# Mutating a minibinder against CyaY

The target is CyaY, an iron-sulfur cluster assembly protein from Ralstonia nicotianae. The site considered here lies on the face of its β-sheet and the neighbouring loops.

Target sequence: MPPLTESEFLALADAELGRIERTVERAADEVDADIEIGRVGNVLTLEFDDGSKIIINSQTPMQELWVAARAGGFHFRRNDGRWVDTRSGEELYVALSRYVSQQSEVDVTLVAD

Starting 65-residue minibinder: GIYALELQPGLYLVYDAETKKGAVVDDPNEKPEEVEWEFKFESKEDEEEFEKEMAEALKKQEAQQ

Predicted structure:
Amino acid sequence: MPPLTESEFLALADAELGRIERTVERAADEVDADIEIGRVGNVLTLEFDDGSKIIINSQTPMQELWVAARAGGFHFRRNDGRWVDTRSGEELYVALSRYVSQQSEVDVTLVAD
Amino acid sequence: GIYALELQPGLYLVYDAETKKGAVVDDPNEKPEEVEWEFKFESKEDEEEFEKEMAEALKKQEAQQ
């Protein structure tokens, strides 16, 4: 399959950032976690009670979603309709569940709709 | 060293590898002296890999202008 055009990547990344936002809102409500969510353009910010953050953004030159969390920086690339970690192959929502759980200090499971 | 990754025009993730502090700022020359968060890498290998990834991303961003 040919690589995505820049326009195609931007549309998919924008949709995914929106999906993450809705999913985090829903999951936080379910467990009564206090996660503040902000979005500016292609940057989604999650802020936790201890002041820590998770930053999720699209990186167009690499056609990746970047996640900067307490545990480090991670890159996700689209593969067969899913976003997977470029090093581990871990699926995006599995990884985000772990990062969010670490920084909210409650067990949070993120499931994409 | 200090890395300044452009997230979008006018918004940067800055990271100080010596202090492990990060901040999201509108000025790429601003140091993360007020903690937005502090990275807690599980190993030195993870820390070194993160620094390599930041450096590589910066190079790619500069080349894509």
């Amino acid at each position: 399959m040919p690589p995505l055009t820049e326009s195609e990547f931007l549309a998919l990344a924008d949709a995914e950032l929106g999906r993450i936002e809705r999913t985090v809102e829903r999951a936080a409500d379910e467990v009564d976690a206090d996660i503040e969510i902000g979005r500016v353009g292609n940057v989604l910010t999650l802020e936790f009670d201890d002041g820590s953050k998770i930053i999720i953004n699209s990186q167009t030159p690499m056609q990746e979603l970047w996640v900067a969390a307490r545990a480090g920086g991670f890159h996700f690339r689209r593969n067969d309709g899913r976003w997977v970690d470029t090093r581990s192959g871990e699926e995006l929502y599995v990884a985000l569940s772990r990062y969010v759980s670490q920084q909210s200090e409650v067990d949070v499971t993120l499931v994409a709709d | 060293g200090i890395y300044a990754l452009e997230l979008q025009p006018g918004l940067y993730l800055v990271y100080d590898a010596e202090t492990k502090k990060g901040a999201v700022v509108d000025d790429p020359n601003e140091k993360p002296e007020e903690v937005e968060w502090e990275f807690k890498f599980e190993s030195k290998e993870d820390e070194e890999e993160f620094e390599k990834e930041m450096a590589e991303a910066l190079k790619k961003q500069e080349a894509q202008q």

All structures and effects on binding described here are computed, not measured. Each step mutates the best design so far and is compared with it. Mutated residues always belong to the binder.

## The binder's loop, helix and first strand

Step 1 combines Lys40Asn in a loop with Glu53Asp in the helix. The starting design has no reliable placement on CyaY, so neither old residue has assignable contacts. Computed binding stays about the same, and the start is kept. The mutant's placement is also uncertain, which suggests that removing this positive charge and shortening this acid are not enough to define an interface.

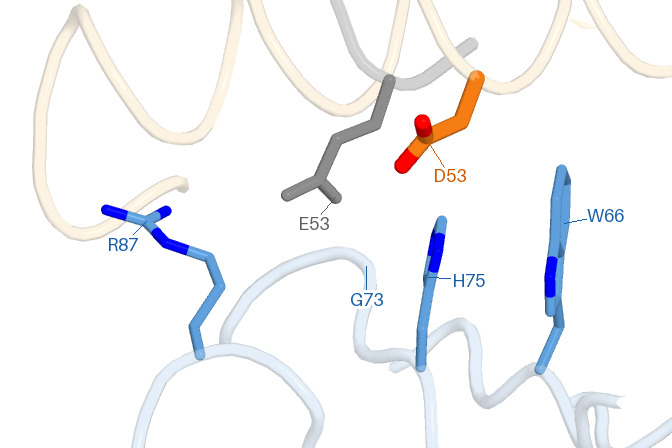
Glu53Asp, with the old side chain in gray, the new one in orange, and target Trp66, Gly73, His75 and Arg87 in blue. Dashes in these pictures mark polar contacts in a single prediction; the discussion ignores those that don't recur across predictions.

Step 2 changes the same unplaced residues, reversing a charge with Lys40Glu and removing one with Glu53Gln. The result is probably inferior by the score and is set aside. No dependable pose emerges to show why.

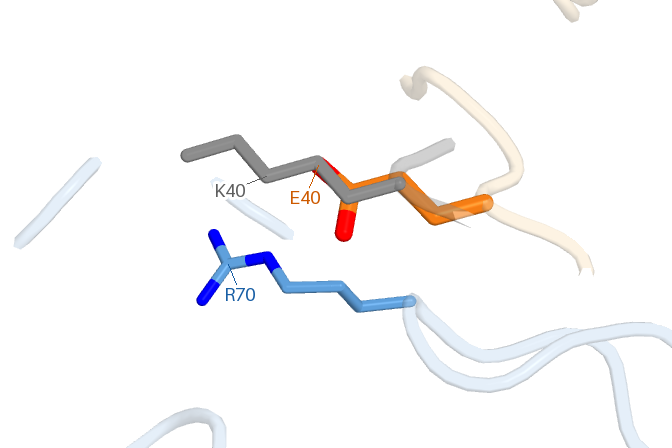
Lys40Glu, shown with target Arg70.

Step 3 pairs Trp37Tyr in the loop with Gln64Glu near the helix end, again without known contacts. Computed binding goes down, so the start remains the best design so far. The binder still has no settled position, leaving the decline unexplained.

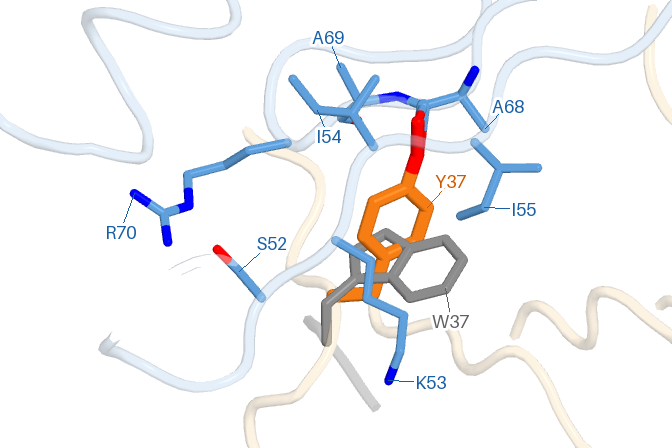
Trp37Tyr, with target Ser52 to Ile55 and Ala68 to Arg70.

Step 4 applies Leu5Met, in the first strand, and Glu53Asp to the still unplaced starting design. The modelled interface improves greatly, and both mutations are carried forward. Met5 rests against target Trp66, while Asp53 hydrogen-bonds to target Trp66 and His75 and lies against the histidine. Flexible methionine may fit the indole ring well, and a carboxylate suits the ring NH groups. Since Glu53Asp brings no gain alongside Lys40Asn, the benefit may depend on Met5, alone or in partnership with Asp53.

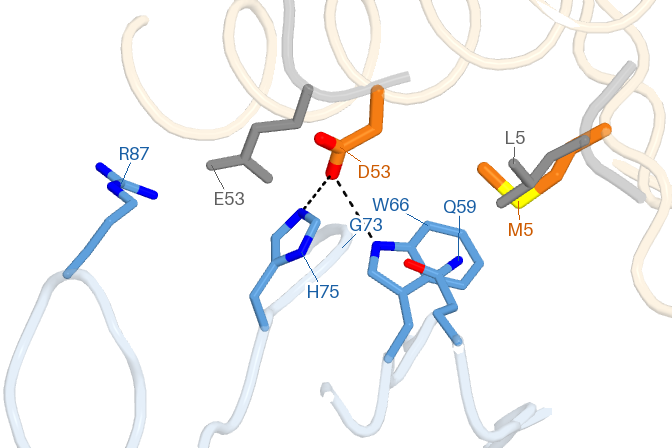
Leu5Met and Glu53Asp, with target Gln59, Trp66, Gly73, His75 and Arg87.

## Around target Arg87, Lys53 and Arg70

Step 5 introduces Glu36Gly and Glu49Asp. Loop residue Glu36 only grazes target Asp50, Gly51 and Lys53, and helix residue Glu49 lies against target Arg87. Computed binding goes up sharply, making this the best design so far. Gly36 has no lasting contact, and Asp49 forms a salt bridge with target Arg87, while binder Glu45 loses its bridge and packing there. The shorter acid may meet the arginine better, and glycine may ease the loop or remove repulsion from target Asp50, but the two mutations' shares cannot be separated.

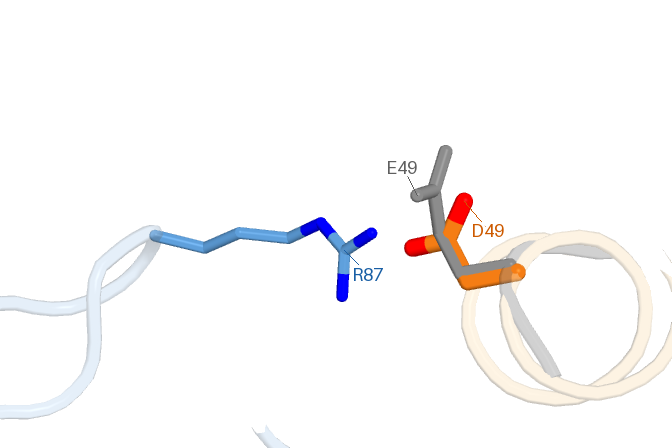
Glu49Asp, shown with target Arg87.

Step 6 tests Val24Glu and Lys40Asp. Val24, in the third strand, touches target Lys53 and Ile55. Lys40 rests on target Arg70, close to its like charge, and their backbones share a hydrogen bond. Predicted binding is essentially unchanged, and the pair is not adopted. Glu24 keeps the valine's contacts and adds a salt bridge to target Lys53, plus packing and a hydrogen bond to target Thr45. Asp40 keeps the backbone bond and packing without the like charge. However, binder Leu13 and Trp37 lose contact with target Ile55, so lost hydrophobic packing may offset the polar gains.

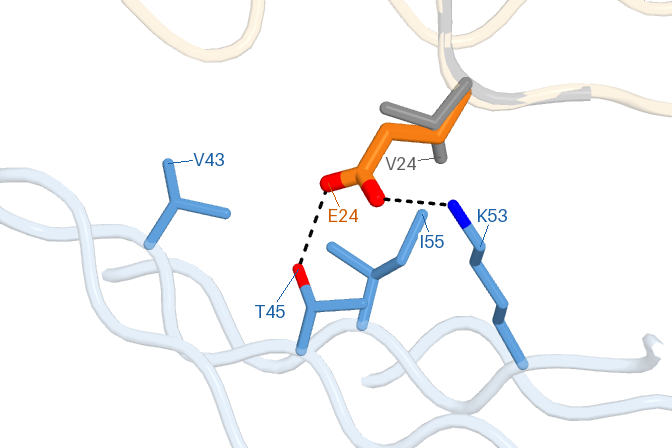
Val24Glu, with target Val43, Thr45, Lys53 and Ile55.

## Target Trp66 and the surrounding sheet and loops

Step 7 makes the reversions Met5Leu and Asp53Glu. Both old residues touch target Trp66, and Asp53 hydrogen-bonds to it and to target His75. The pair is predicted to weaken binding and is dropped. Leu5 and Glu53 still touch the tryptophan, but Glu53 hydrogen-bonds only to the histidine. Contacts also shift at binder Leu7, Gln8 and Leu13. The longer acid may be poorly placed to link the rings, although leucine could share the blame.

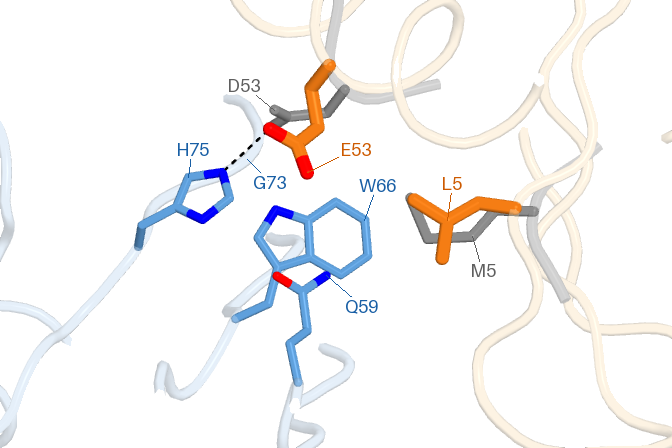
Met5Leu and Asp53Glu, with target Gln59, Trp66, Gly73 and His75.

Step 8 brings Phe39Trp and Lys40Tyr into the loop. Phe39 sits against target Ala69 and Arg70, and Lys40 pairs with that arginine's backbone. The modelled interface deteriorates severely, and neither mutation is kept. The binder can no longer be placed reliably, possibly because the bulkier rings disturb the close approach of the two backbones.

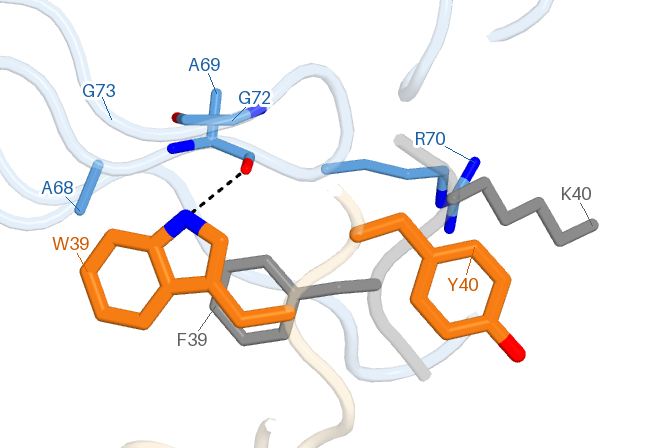
Phe39Trp and Lys40Tyr, with target Ala68, Ala69, Arg70, Gly72 and Gly73.

Step 9 joins Asp16Asn to Val24Glu and Lys40Asp. Asp16, in the second strand, has no persistent target contact; Val24 touches target Lys53 and Ile55, and Lys40 target Arg70. Computed binding holds level, so the best design so far stands. Asn16 stays off the interface, and Glu24 and Asp40 repeat their polar contacts from step 6, with the same loss of packing on target Ile55. Binder Glu45 regains its bridge to target Arg87, while binder Glu42 leaves target Ala71. The charge at position 16 appears to matter little.

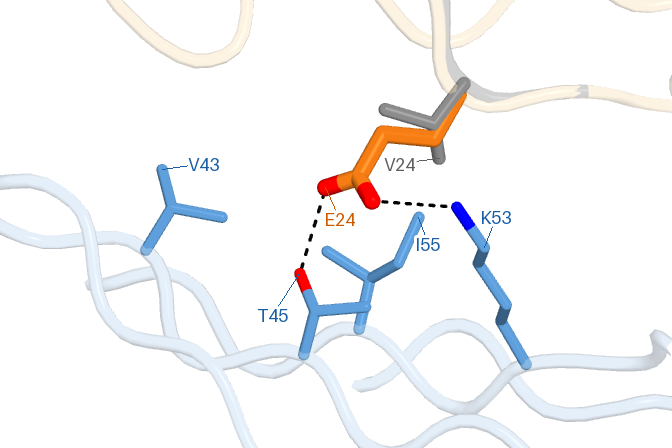
Val24Glu, shown among target Val43, Thr45, Lys53 and Ile55.

Step 10 combines Leu7Phe and Phe50Tyr. Strand residue Leu7 rests on target Val43 and Ile55, and helix residue Phe50 on target Trp66, Gly72 and Gly73. The variant is far inferior by the score and is discarded. It has no trustworthy pose. A rigid ring may crowd the aliphatic patch, or the added hydroxyl may lack room by the glycines, but either explanation is conjecture.

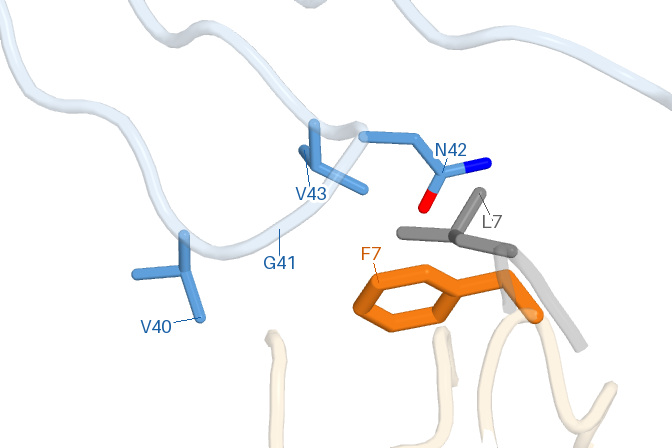
Leu7Phe, with the old binder laid onto the new pose and target Val40, Gly41, Asn42 and Val43 drawn.

Step 11 makes Trp37Phe and Asp53Ala. Trp37 covers target Ser52, Lys53 and Ile55, and Asp53 links target Trp66 and His75. Computed binding goes down steeply, and both old residues stay. Phe37 no longer reaches the serine, and Ala53 merely touches the histidine, with no hydrogen bonds. Contacts also rearrange at binder Leu7, Gln8 and Leu11. Losing the carboxylate is a plausible cause, consistent with step 7, though the smaller ring may contribute.

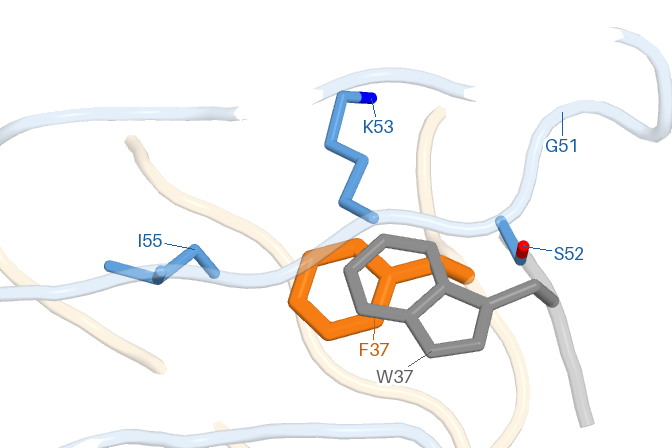
Trp37Phe, with target Gly51, Ser52, Lys53 and Ile55.

Step 12 pairs Trp37Phe with Glu51Phe. Trp37 has the contacts just described, whereas helix residue Glu51 has no stable ones. These mutations are predicted to weaken binding greatly and are not retained. No reliable placement remains. Every replacement of Trp37 tried accompanies a decline, suggesting that the broad indole is useful, but none is made alone, and a hydrophobic ring at position 51 could itself disturb the binder.

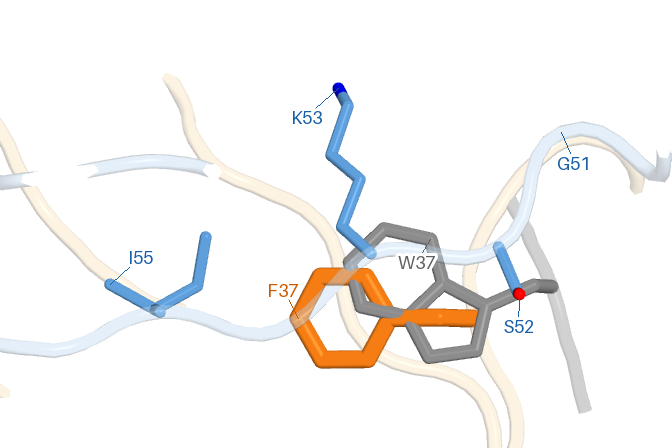
Trp37Phe, shown with target Gly51 to Lys53 and Ile55.

Step 13 alters the first strand with Ala4Val and Met5Leu. Ala4 makes no sustained target contact, and Met5 lies on target Trp66. The modelled interface deteriorates, and the pair is rejected. Val4 stays off the target and Leu5 still touches the tryptophan. Binder Gln8 even gains hydrogen bonds to the backbone of target Val40 and Asn42, so the contacts do not explain the decline. Together with steps 4 and 7, it suggests a preference for methionine at position 5 without isolating it.

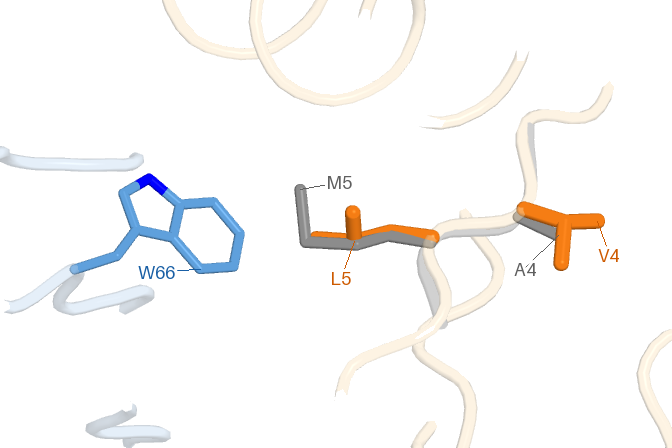
Ala4Val and Met5Leu, shown with target Trp66.

## The target Thr45 patch and the binder's periphery

Step 14 combines Val24Glu, Glu34Leu and Lys40Asp. Val24 touches target Lys53 and Ile55, Lys40 touches target Arg70, and loop residue Glu34 has no regular partner on the target. The variant is comparable by the score and is not taken forward. Leu34 finds no partner either, and the exchange of packing for polar contacts seen in step 6 recurs. Binder Leu7 gains packing and a backbone hydrogen bond with target Asn57, to no evident benefit.

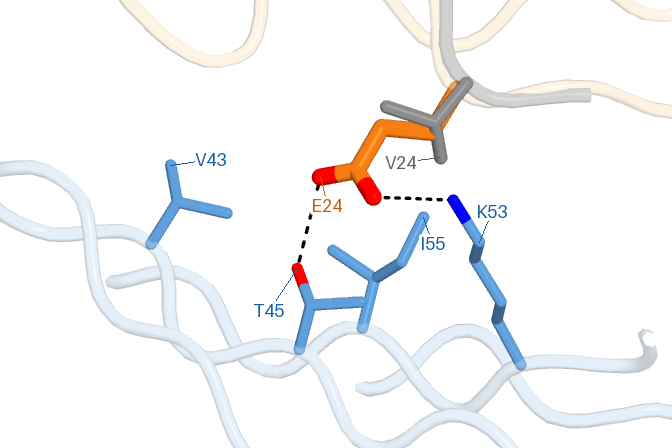
Val24Glu, drawn with target Val43, Thr45, Lys53 and Ile55.

Step 15 combines Val24Glu, Lys40Asp and Leu58His. Val24 and Lys40 start from the same contacts, and helix residue Leu58 has no lasting contact with CyaY. Computed binding goes up, and all three mutations are kept. Glu24 again bonds to target Thr45 and Lys53, Asp40 holds the backbone of target Arg70, and binder Leu13 and Trp37 leave target Ile55. Binder Glu45 recovers its bridge to target Arg87, but it also does so in step 9 without a gain. Only Leu58His distinguishes this variant from step 6, so it appears to tip the balance. His58 makes no steady target contact, and the contacts do not reveal how it helps.

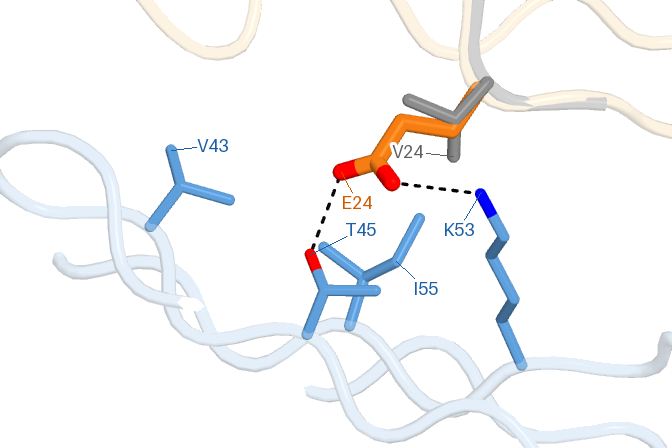
Val24Glu, together with target Val43, Thr45, Lys53 and Ile55.

## The whole interface

The step 15 design is the best overall, far superior to the start by the score and with a confidently predicted interface. It carries Leu5Met, Val24Glu, Glu36Gly, Lys40Asp, Glu49Asp, Glu53Asp and Leu58His.

Final sequence: GIYAMELQPGLYLVYDAETKKGAEVDDPNEKPEEVGWEFDFESKEDEEDFEKDMAEAHKKQEAQQ

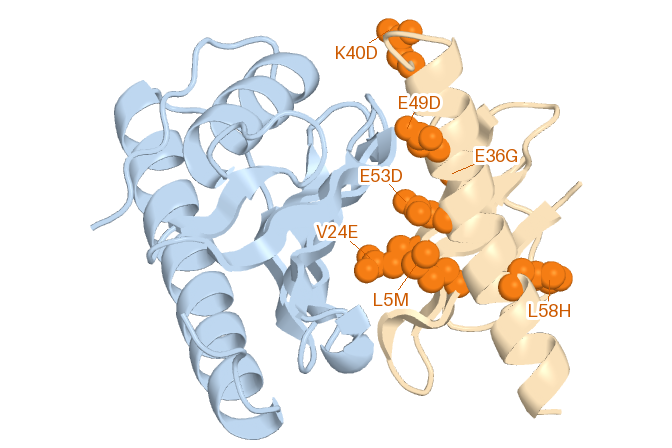
The final complex, with the target in pale blue, the binder in pale orange and side chains that differ from the start as orange spheres.

The predictions favor a binder that surrounds target Trp66 with hydrophobic side chains, here Met5, Leu13 and Phe50, and uses a short acid at position 53 to hydrogen-bond to target Trp66 and His75. Aliphatic binder residues Leu7 and Leu11 cover the patch at target Val43. In the binder's loop, aromatic Trp37 lies on target Ser52 and Lys53, and Phe39 and Phe41 follow target Ala69 to Gly72. Position 40 bonds to target Arg70 through its backbone, with either lysine or aspartate.

Around this core, the favored designs face the target's basic residues with acids. Binder Asp49, which arrives together with Gly36, meets target Arg87, as does binder Glu45. Binder Glu24 meets target Lys53, although Glu24 and Asp40 by themselves give no net predicted gain.

The predictions argue against larger rings at binder positions 7, 39, 40 and 50, a smaller ring at 37, phenylalanine at 51, leucine at 5, and lengthening or removing the acid at 53. Each of these cautions rests on paired mutations, so it is firmer for the combinations tried than for any single residue.